Q: The target is a death-on-curing family protein from Campylobacterales: MKYIELSEAIAIHEKIIEKTGGLSGYNETQIGYLASALEHIKNDDYYPTITDKITHLIFSCVKFHPFADGNKRTSIFLGMHFLDLDGKYNDKFAEVMEDIVVGVADDSITKDDLNQILQNFIDKNISNK

The starting binder is a nanobody, numbered sequentially along its chain: EVQLVESGGGLVQPGRSLTLSCAASGFTVSNYLMTWYRQAPGKQRELVAFIYGSTIFYADSVKGRFTISRDNAKNSIYLQMNSLRPEDTALYYCAAQEVDPGSDDPGEEYWGQGTQVTVSS

Modelled complex:
Amino acid sequence: MKYIELSEAIAIHEKIIEKTGGLSGYNETQIGYLASALEHIKNDDYYPTITDKITHLIFSCVKFHPFADGNKRTSIFLGMHFLDLDGKYNDKFAEVMEDIVVGVADDSITKDDLNQILQNFIDKNISNK
Amino acid sequence: EVQLVESGGGLVQPGRSLTLSCAASGFTVSNYLMTWYRQAPGKQRELVAFIYGSTIFYADSVKGRFTISRDNAKNSIYLQMNSLRPEDTALYYCAAQEVDPGSDDPGEEYWGQGTQVTVSS
């Protein structure tokens, strides 16, 4: 399985800010938490499935605010990029996830809820049976 | 008891090099997010570099001049600072934070007392 490196995540964020506006750059105290999330999802003992890995990545990016702005949008694009690295890109991912990441940010959607939502999306829209 | 002890600071001329060390006790540096910060008088603290697992990160202001490394046998991290400039003058300190796989929250962050680097012509 291919993984996103921190430099790629920062580049994705820069591209998002260029397109959408907002404050560029990372939060100096929080960027390390994105780095830890990107490392931790490589550990199959804790994150055995692609759903578990994407859940942790999105959740961490939304909750820890590693960037000055655009953390919700960046989390979606990181998840989408990770799926694409596994050959599982789907063009409906960003649309489905817009309201979901807002709910993660305001605590109306838990990490377990996010995991289930992502599993259902992958089963319905991505899985090749 | 967790302790972080920085050393290697000093007064140097612009263009010269210094190596900072951070010796840790009470935990294993390879299991922690290890960060170098610096703070100049009257300025906000800024991140310089960190190392965690296979990931190394540098602030833009030091890329290509500074190198962070880890020596697990000595339970230490280092900051090699080349091509030093007056604007690198600051108190440099290391920090350690436990970031456990499977945890949603980072652990307690520990700080050293700092080592002064002064770059003066």

Where do they meet?

A: On a mostly helical surface. The binder's CDR2 lies against target L6, Y26, A35 and E39, while CDR3 reaches Y33, H40, F64 and K111. All structures and effects here come from comparing computed predictions, not from measurements.

Q: Binder F50 rests against target L6, G32 and A35, and binder S54 hydrogen-bonds to target E39. Does F50→Q + S54→K attach better?

A: No, it is predicted to attach far less well, with no reliable pose. Losing either a nonpolar ring or a hydrogen bond could be responsible.

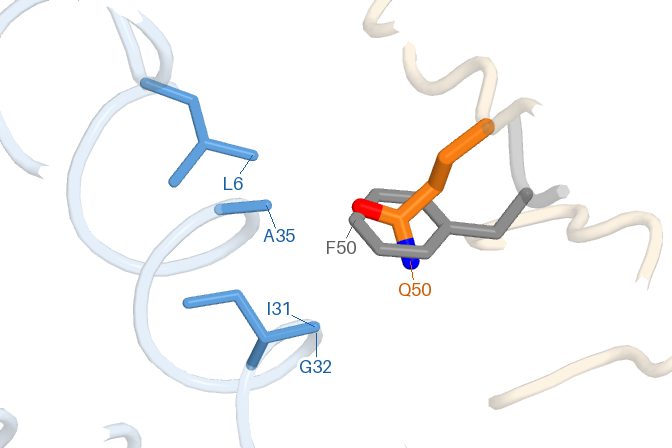
F50→Q, with the old side chain gray, the new one orange, and target L6, I31, G32 and A35 blue. Only one of the repeated predictions is pictured each time, with dashes for its possible hydrogen bonds; the discussion ignores those that don't recur across predictions.

Q: In CDR3, D104 touches target F59 and forms a salt bridge with K111. Does D104→Y gain or lose affinity?

A: It loses much of its predicted affinity and has no convincing placement. Neutral tyrosine cannot keep the salt bridge, suggesting that the charge matters.

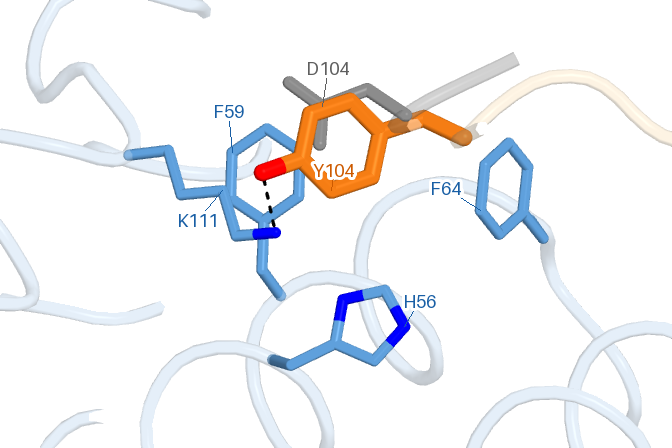
D104→Y beside target H56, F59, F64 and K111.

Q: Is F50→S worth making alone, replacing the ring against target L6, G32 and A35?

A: Probably not; predicted binding falls sharply, and the pose is uncertain. Serine is likely too small and polar to cover this patch.

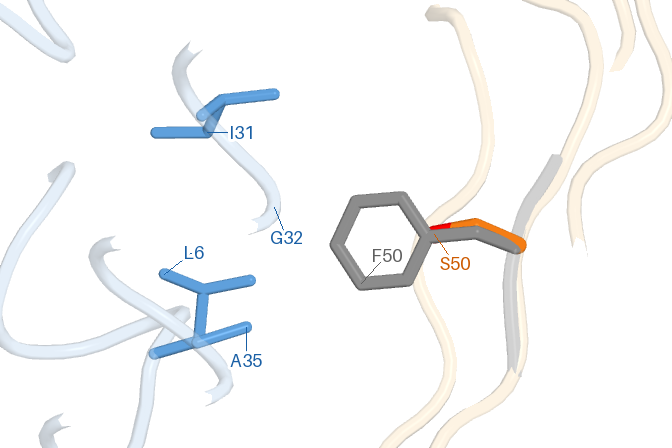
F50→S overlaid on the earlier pose, near target L6, I31, G32 and A35.

Q: CDR3's D100 only grazes target H40. Does the binder attach better after D100→P?

A: No, far less well in the prediction, which finds no dependable pose. That slight contact doesn't explain it, though proline may constrain this version of the loop unfavorably.

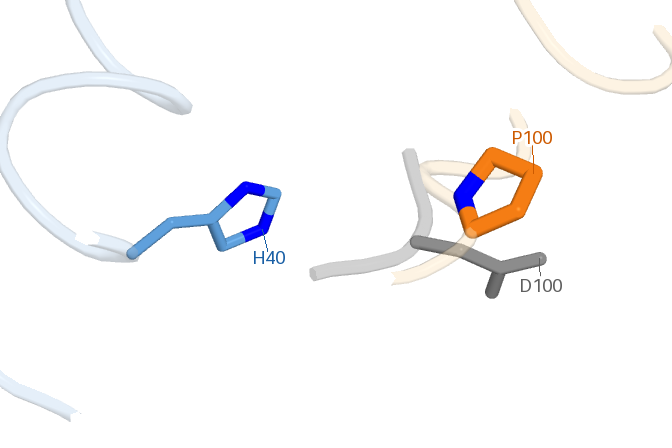
D100→P overlaid on the earlier pose, near target H40.

Q: CDR1's L33 sits against target G32. Does L33→G gain or lose affinity?

A: Predicted affinity drops steeply, with no settled placement. Target glycine has no side chain, so the leucine probably fills space that a second glycine leaves empty.

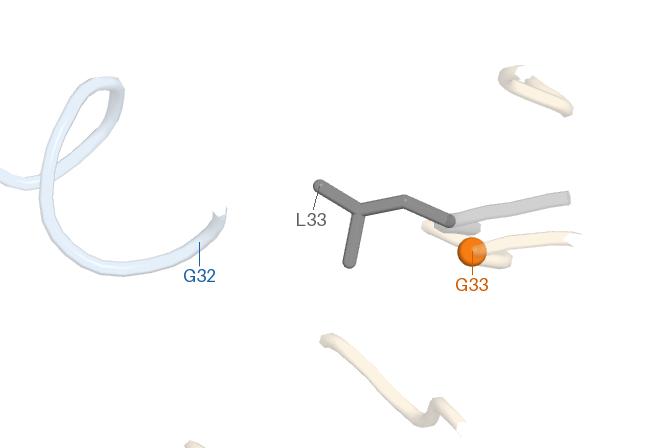
L33→G opposite target G32.

Q: CDR2's Y52 contacts target S36, E39 and H40, hydrogen-bonding to the histidine. Is Y52→F worthwhile?

A: Probably, yes. A gain in binding is predicted, and this mutant replaces the starting design as the current lead. The ring keeps the same neighbors without the hydrogen bond, so the hydroxyl may cost more to bury than it repays.

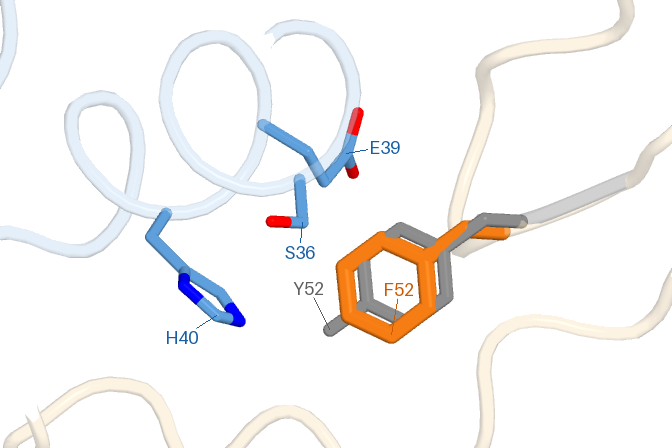
Y52→F against target S36, E39 and H40.

Q: Binder F57 touches target L6, I10 and Y26, while binder V99 touches target S36 and H40, with a backbone hydrogen bond to H40. Does F57→N + V99→N improve attachment?

A: No, modelled attachment is far weaker, and no clear pose emerges. Polar amides probably suit these packing positions poorly, though neither substitution is isolated.

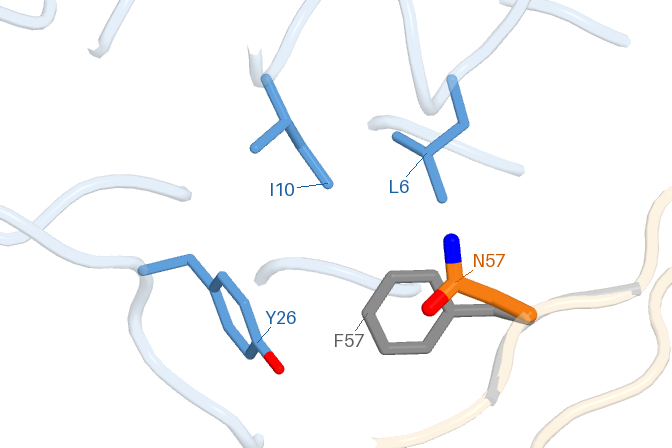
F57→N overlaid on the earlier pose, near target L6, I10 and Y26.

Q: Binder F52 meets target S36, E39 and H40, and CDR3's P106 lies against target Y33 and F64. Does F52→Y + P106→F gain or lose affinity?

A: It loses heavily in the prediction. Both positions keep their neighbors and the bond to target H40 returns, but binder F50 loses a contact with target I31. Restoring the hydroxyl probably explains part of the drop.

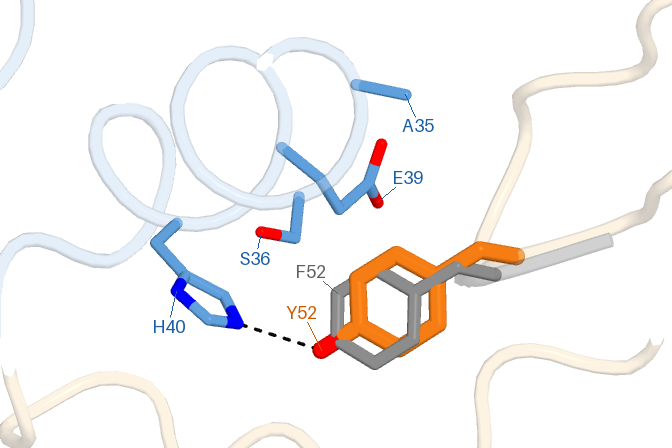
F52→Y beside target A35, S36, E39 and H40.

Q: Binder G102 skims target Y46 and Y47. With P106 on target Y33 and F64, is G102→V + P106→F worth making?

A: Probably not; binding is predicted to fall. Valine meets target Y46 and phenylalanine keeps proline's partners, but binder V99 loses its backbone bond to target H40. The added bulk may distort CDR3.

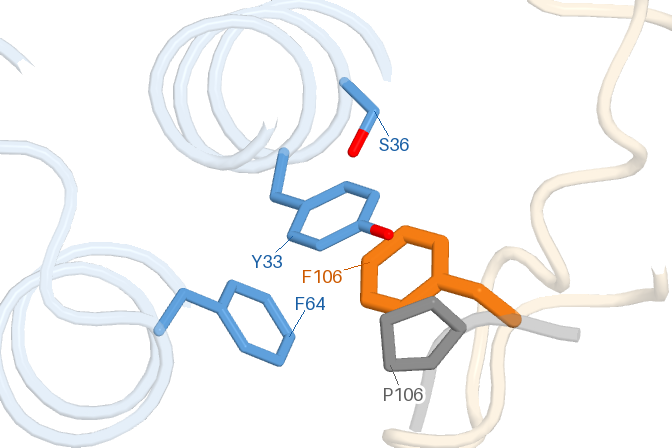
P106→F beside target Y33, S36 and F64.

Q: Binder S54 bonds to target E39 through backbone and side chain, and binder F57 covers target L6, I10 and Y26. Does S54→T + F57→Q attach better?

A: No, predicted attachment is far poorer, without a trustworthy pose. Threonine keeps a hydroxyl, making the lost ring the likelier cause, though that is unproven.

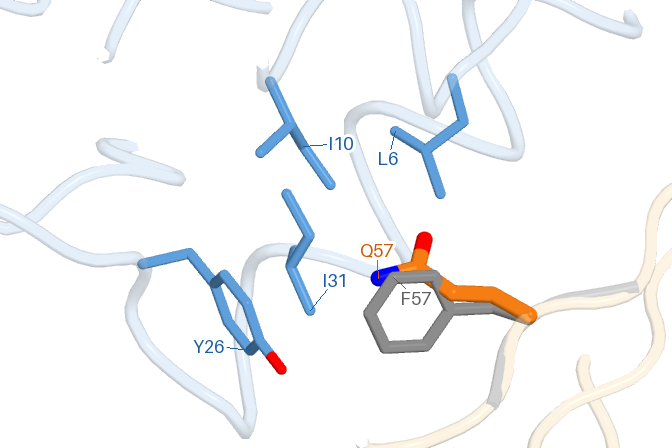
F57→Q overlaid on the earlier pose, near target L6, I10, Y26 and I31.

Q: Binder F50 covers target L6, I31, G32 and A35, and CDR3's Q97 touches and hydrogen-bonds to target Y33. Does F50→Y + Q97→L gain or lose affinity?

A: It loses predicted affinity. Tyrosine keeps target A35 and bonds to E39, while leucine touches Y33 without bonding. The binder shifts, and its framework L47 leaves target E28. New contacts elsewhere, including binder R45 on that glutamate, apparently don't compensate.

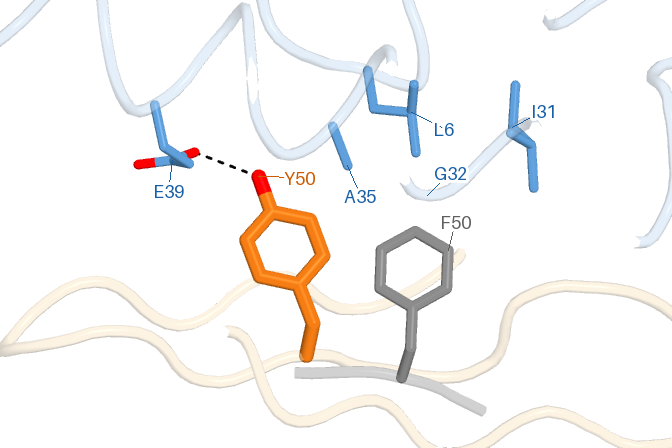
F50→Y among target L6, I31, G32, A35 and E39.

Q: CDR2's T55 leans on target L6. Is T55→S worth it?

A: Not for binding; little change is expected, so threonine stays. Serine trades that packing for backbone and side-chain hydrogen bonds to target E39, plausibly an even exchange.

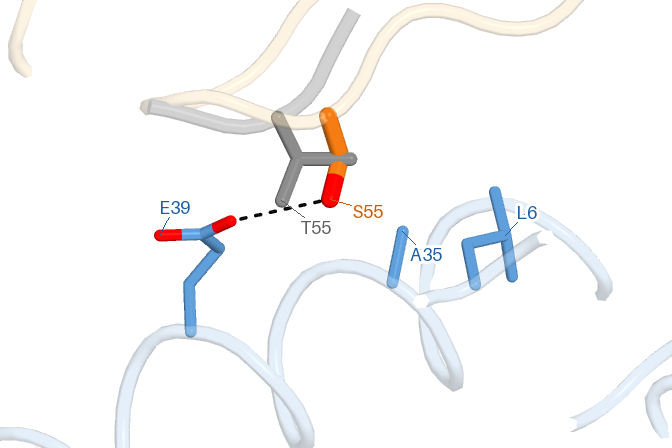
T55→S near target L6, A35 and E39.

Q: Binder G102 brushes target Y46 and Y47, while binder D104 lies against target F59 and K111, pairing with the lysine's charge. Does G102→M + D104→F attach better?

A: No, it is expected to attach far less well, and its placement is unresolved. As with tyrosine at 104, the missing negative charge is a likely cause, though methionine could also crowd the loop.

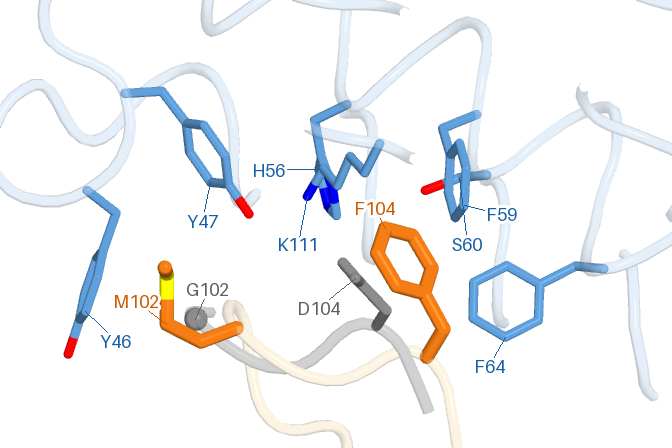
G102→M + D104→F near target Y46, Y47, H56, F59, F64 and K111.

Q: Binder V99 rests on target S36 and H40, with a backbone bond to the latter. Does V99→L gain or lose affinity?

A: It gains predicted affinity and becomes the current lead. Leucine keeps the backbone bond to target H40 and now lies against Y33 and S36. Its longer nonpolar side chain probably helps by reaching the aromatic ring.

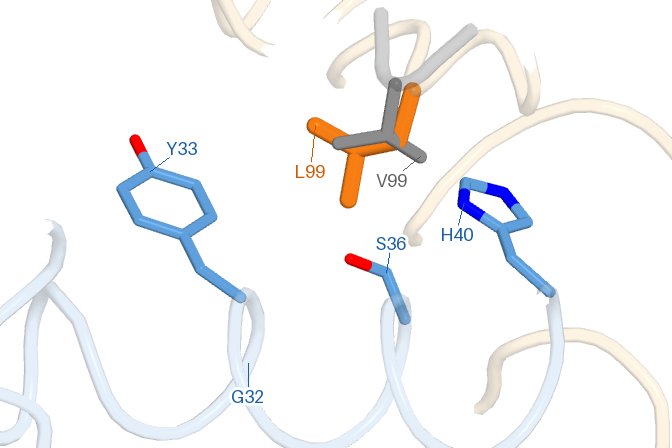
V99→L beside target G32, Y33, S36 and H40.

Q: Binder D100 hardly reaches target H40, and CDR3's E109 has no consistent target contact. Is D100→P + E109→I worth making?

A: Probably, yes. Stronger binding is predicted, so both join the current lead. Proline still only grazes target H40 and isoleucine finds no steady partner, while a backbone bond to target Y47 passes from binder P101 to G102. These contacts don't explain the gain. Proline alone fares badly in the starting design, so its effect may depend on the binder's F52, L99 or I109.

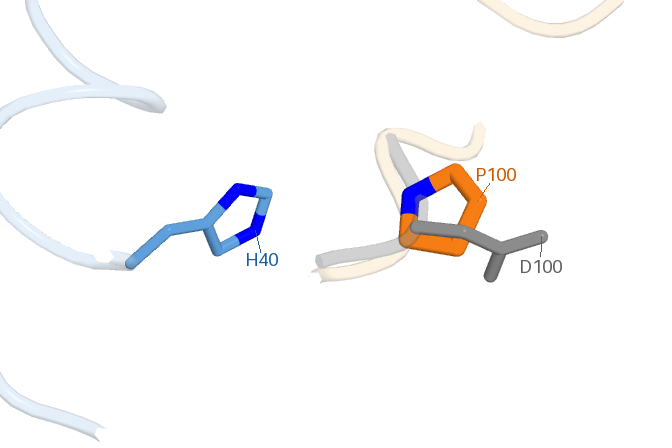
D100→P near target H40.

Q: CDR2's G53 just brushes target E39, and binder F57 covers target L6, I10 and Y26. Does G53→L + F57→L attach better?

A: Yes, it is predicted to, and it becomes the current lead. Binder L53 now lies against target E39, as does binder T55. Binder L57 keeps target L6 and Y26 and exchanges I10 for I31. Added packing and a still nonpolar residue at 57 could explain the gain, but neither substitution can be credited alone.

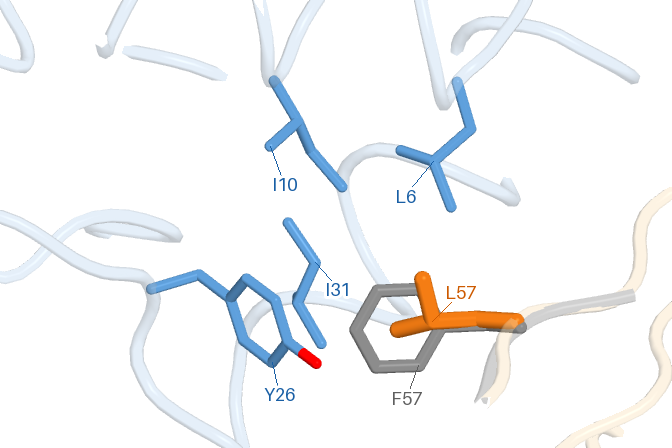
F57→L among target L6, I10, Y26 and I31.

Q: With binder L53 on target E39, and binder L57 on target L6, Y26 and I31, does L53→F + L57→Y gain or lose affinity?

A: It loses a great deal of predicted affinity. Phenylalanine reaches target H40 as well as E39, and tyrosine bonds to target Y26 but leaves I31. Binder S54 also loses its backbone bond to target E39, so the larger rings may be pushing CDR2 out of its fit.

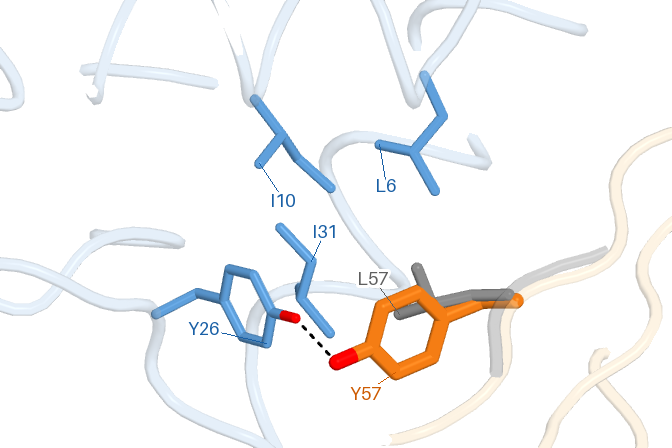
L57→Y among target L6, I10, Y26 and I31.

Q: Which design is best overall?

A: The one carrying Y52→F + G53→L + F57→L + V99→L + D100→P + E109→I. It is predicted to bind far better than the starting design, with a confidently modelled interface. Its sequence is: EVQLVESGGGLVQPGRSLTLSCAASGFTVSNYLMTWYRQAPGKQRELVAFIFLSTILYADSVKGRFTISRDNAKNSIYLQMNSLRPEDTALYYCAAQELPPGSDDPGEIYWGQGTQVTVSS

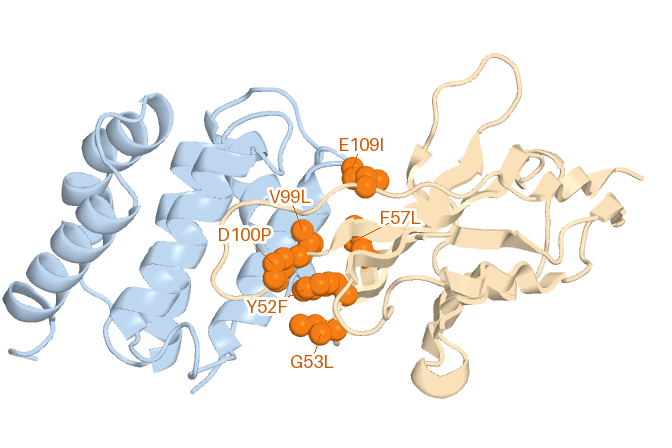
The final complex, with the target pale blue, the binder pale orange, and side chains that differ from the start as orange spheres.

Q: What does this target want from a binder?

A: In CDR2, the predictions favor nonpolar side chains: phenylalanine at 50 over target L6, I31, G32 and A35, phenylalanine at 52 against target S36, E39 and H40, and leucine or phenylalanine at 57 by target L6 and Y26. Small hydroxyl-bearing residues at binder 54 and 55 hydrogen-bond to target E39, with binder L53 packed alongside.

In CDR3, they favor leucine at 99, reaching target Y33, and aspartate at 104, paired with target K111. Binder Q97, G102 and P106 look worth keeping, though they are only changed alongside other positions.

The predictions argue against shrinking binder L33 to glycine, putting polar groups at 50 or 57, restoring the hydroxyl at 52, or trading the charge at 104 for a ring, although the evidence at 57 comes only from paired substitutions. An extra hydrogen bond does not by itself promise better predicted binding here.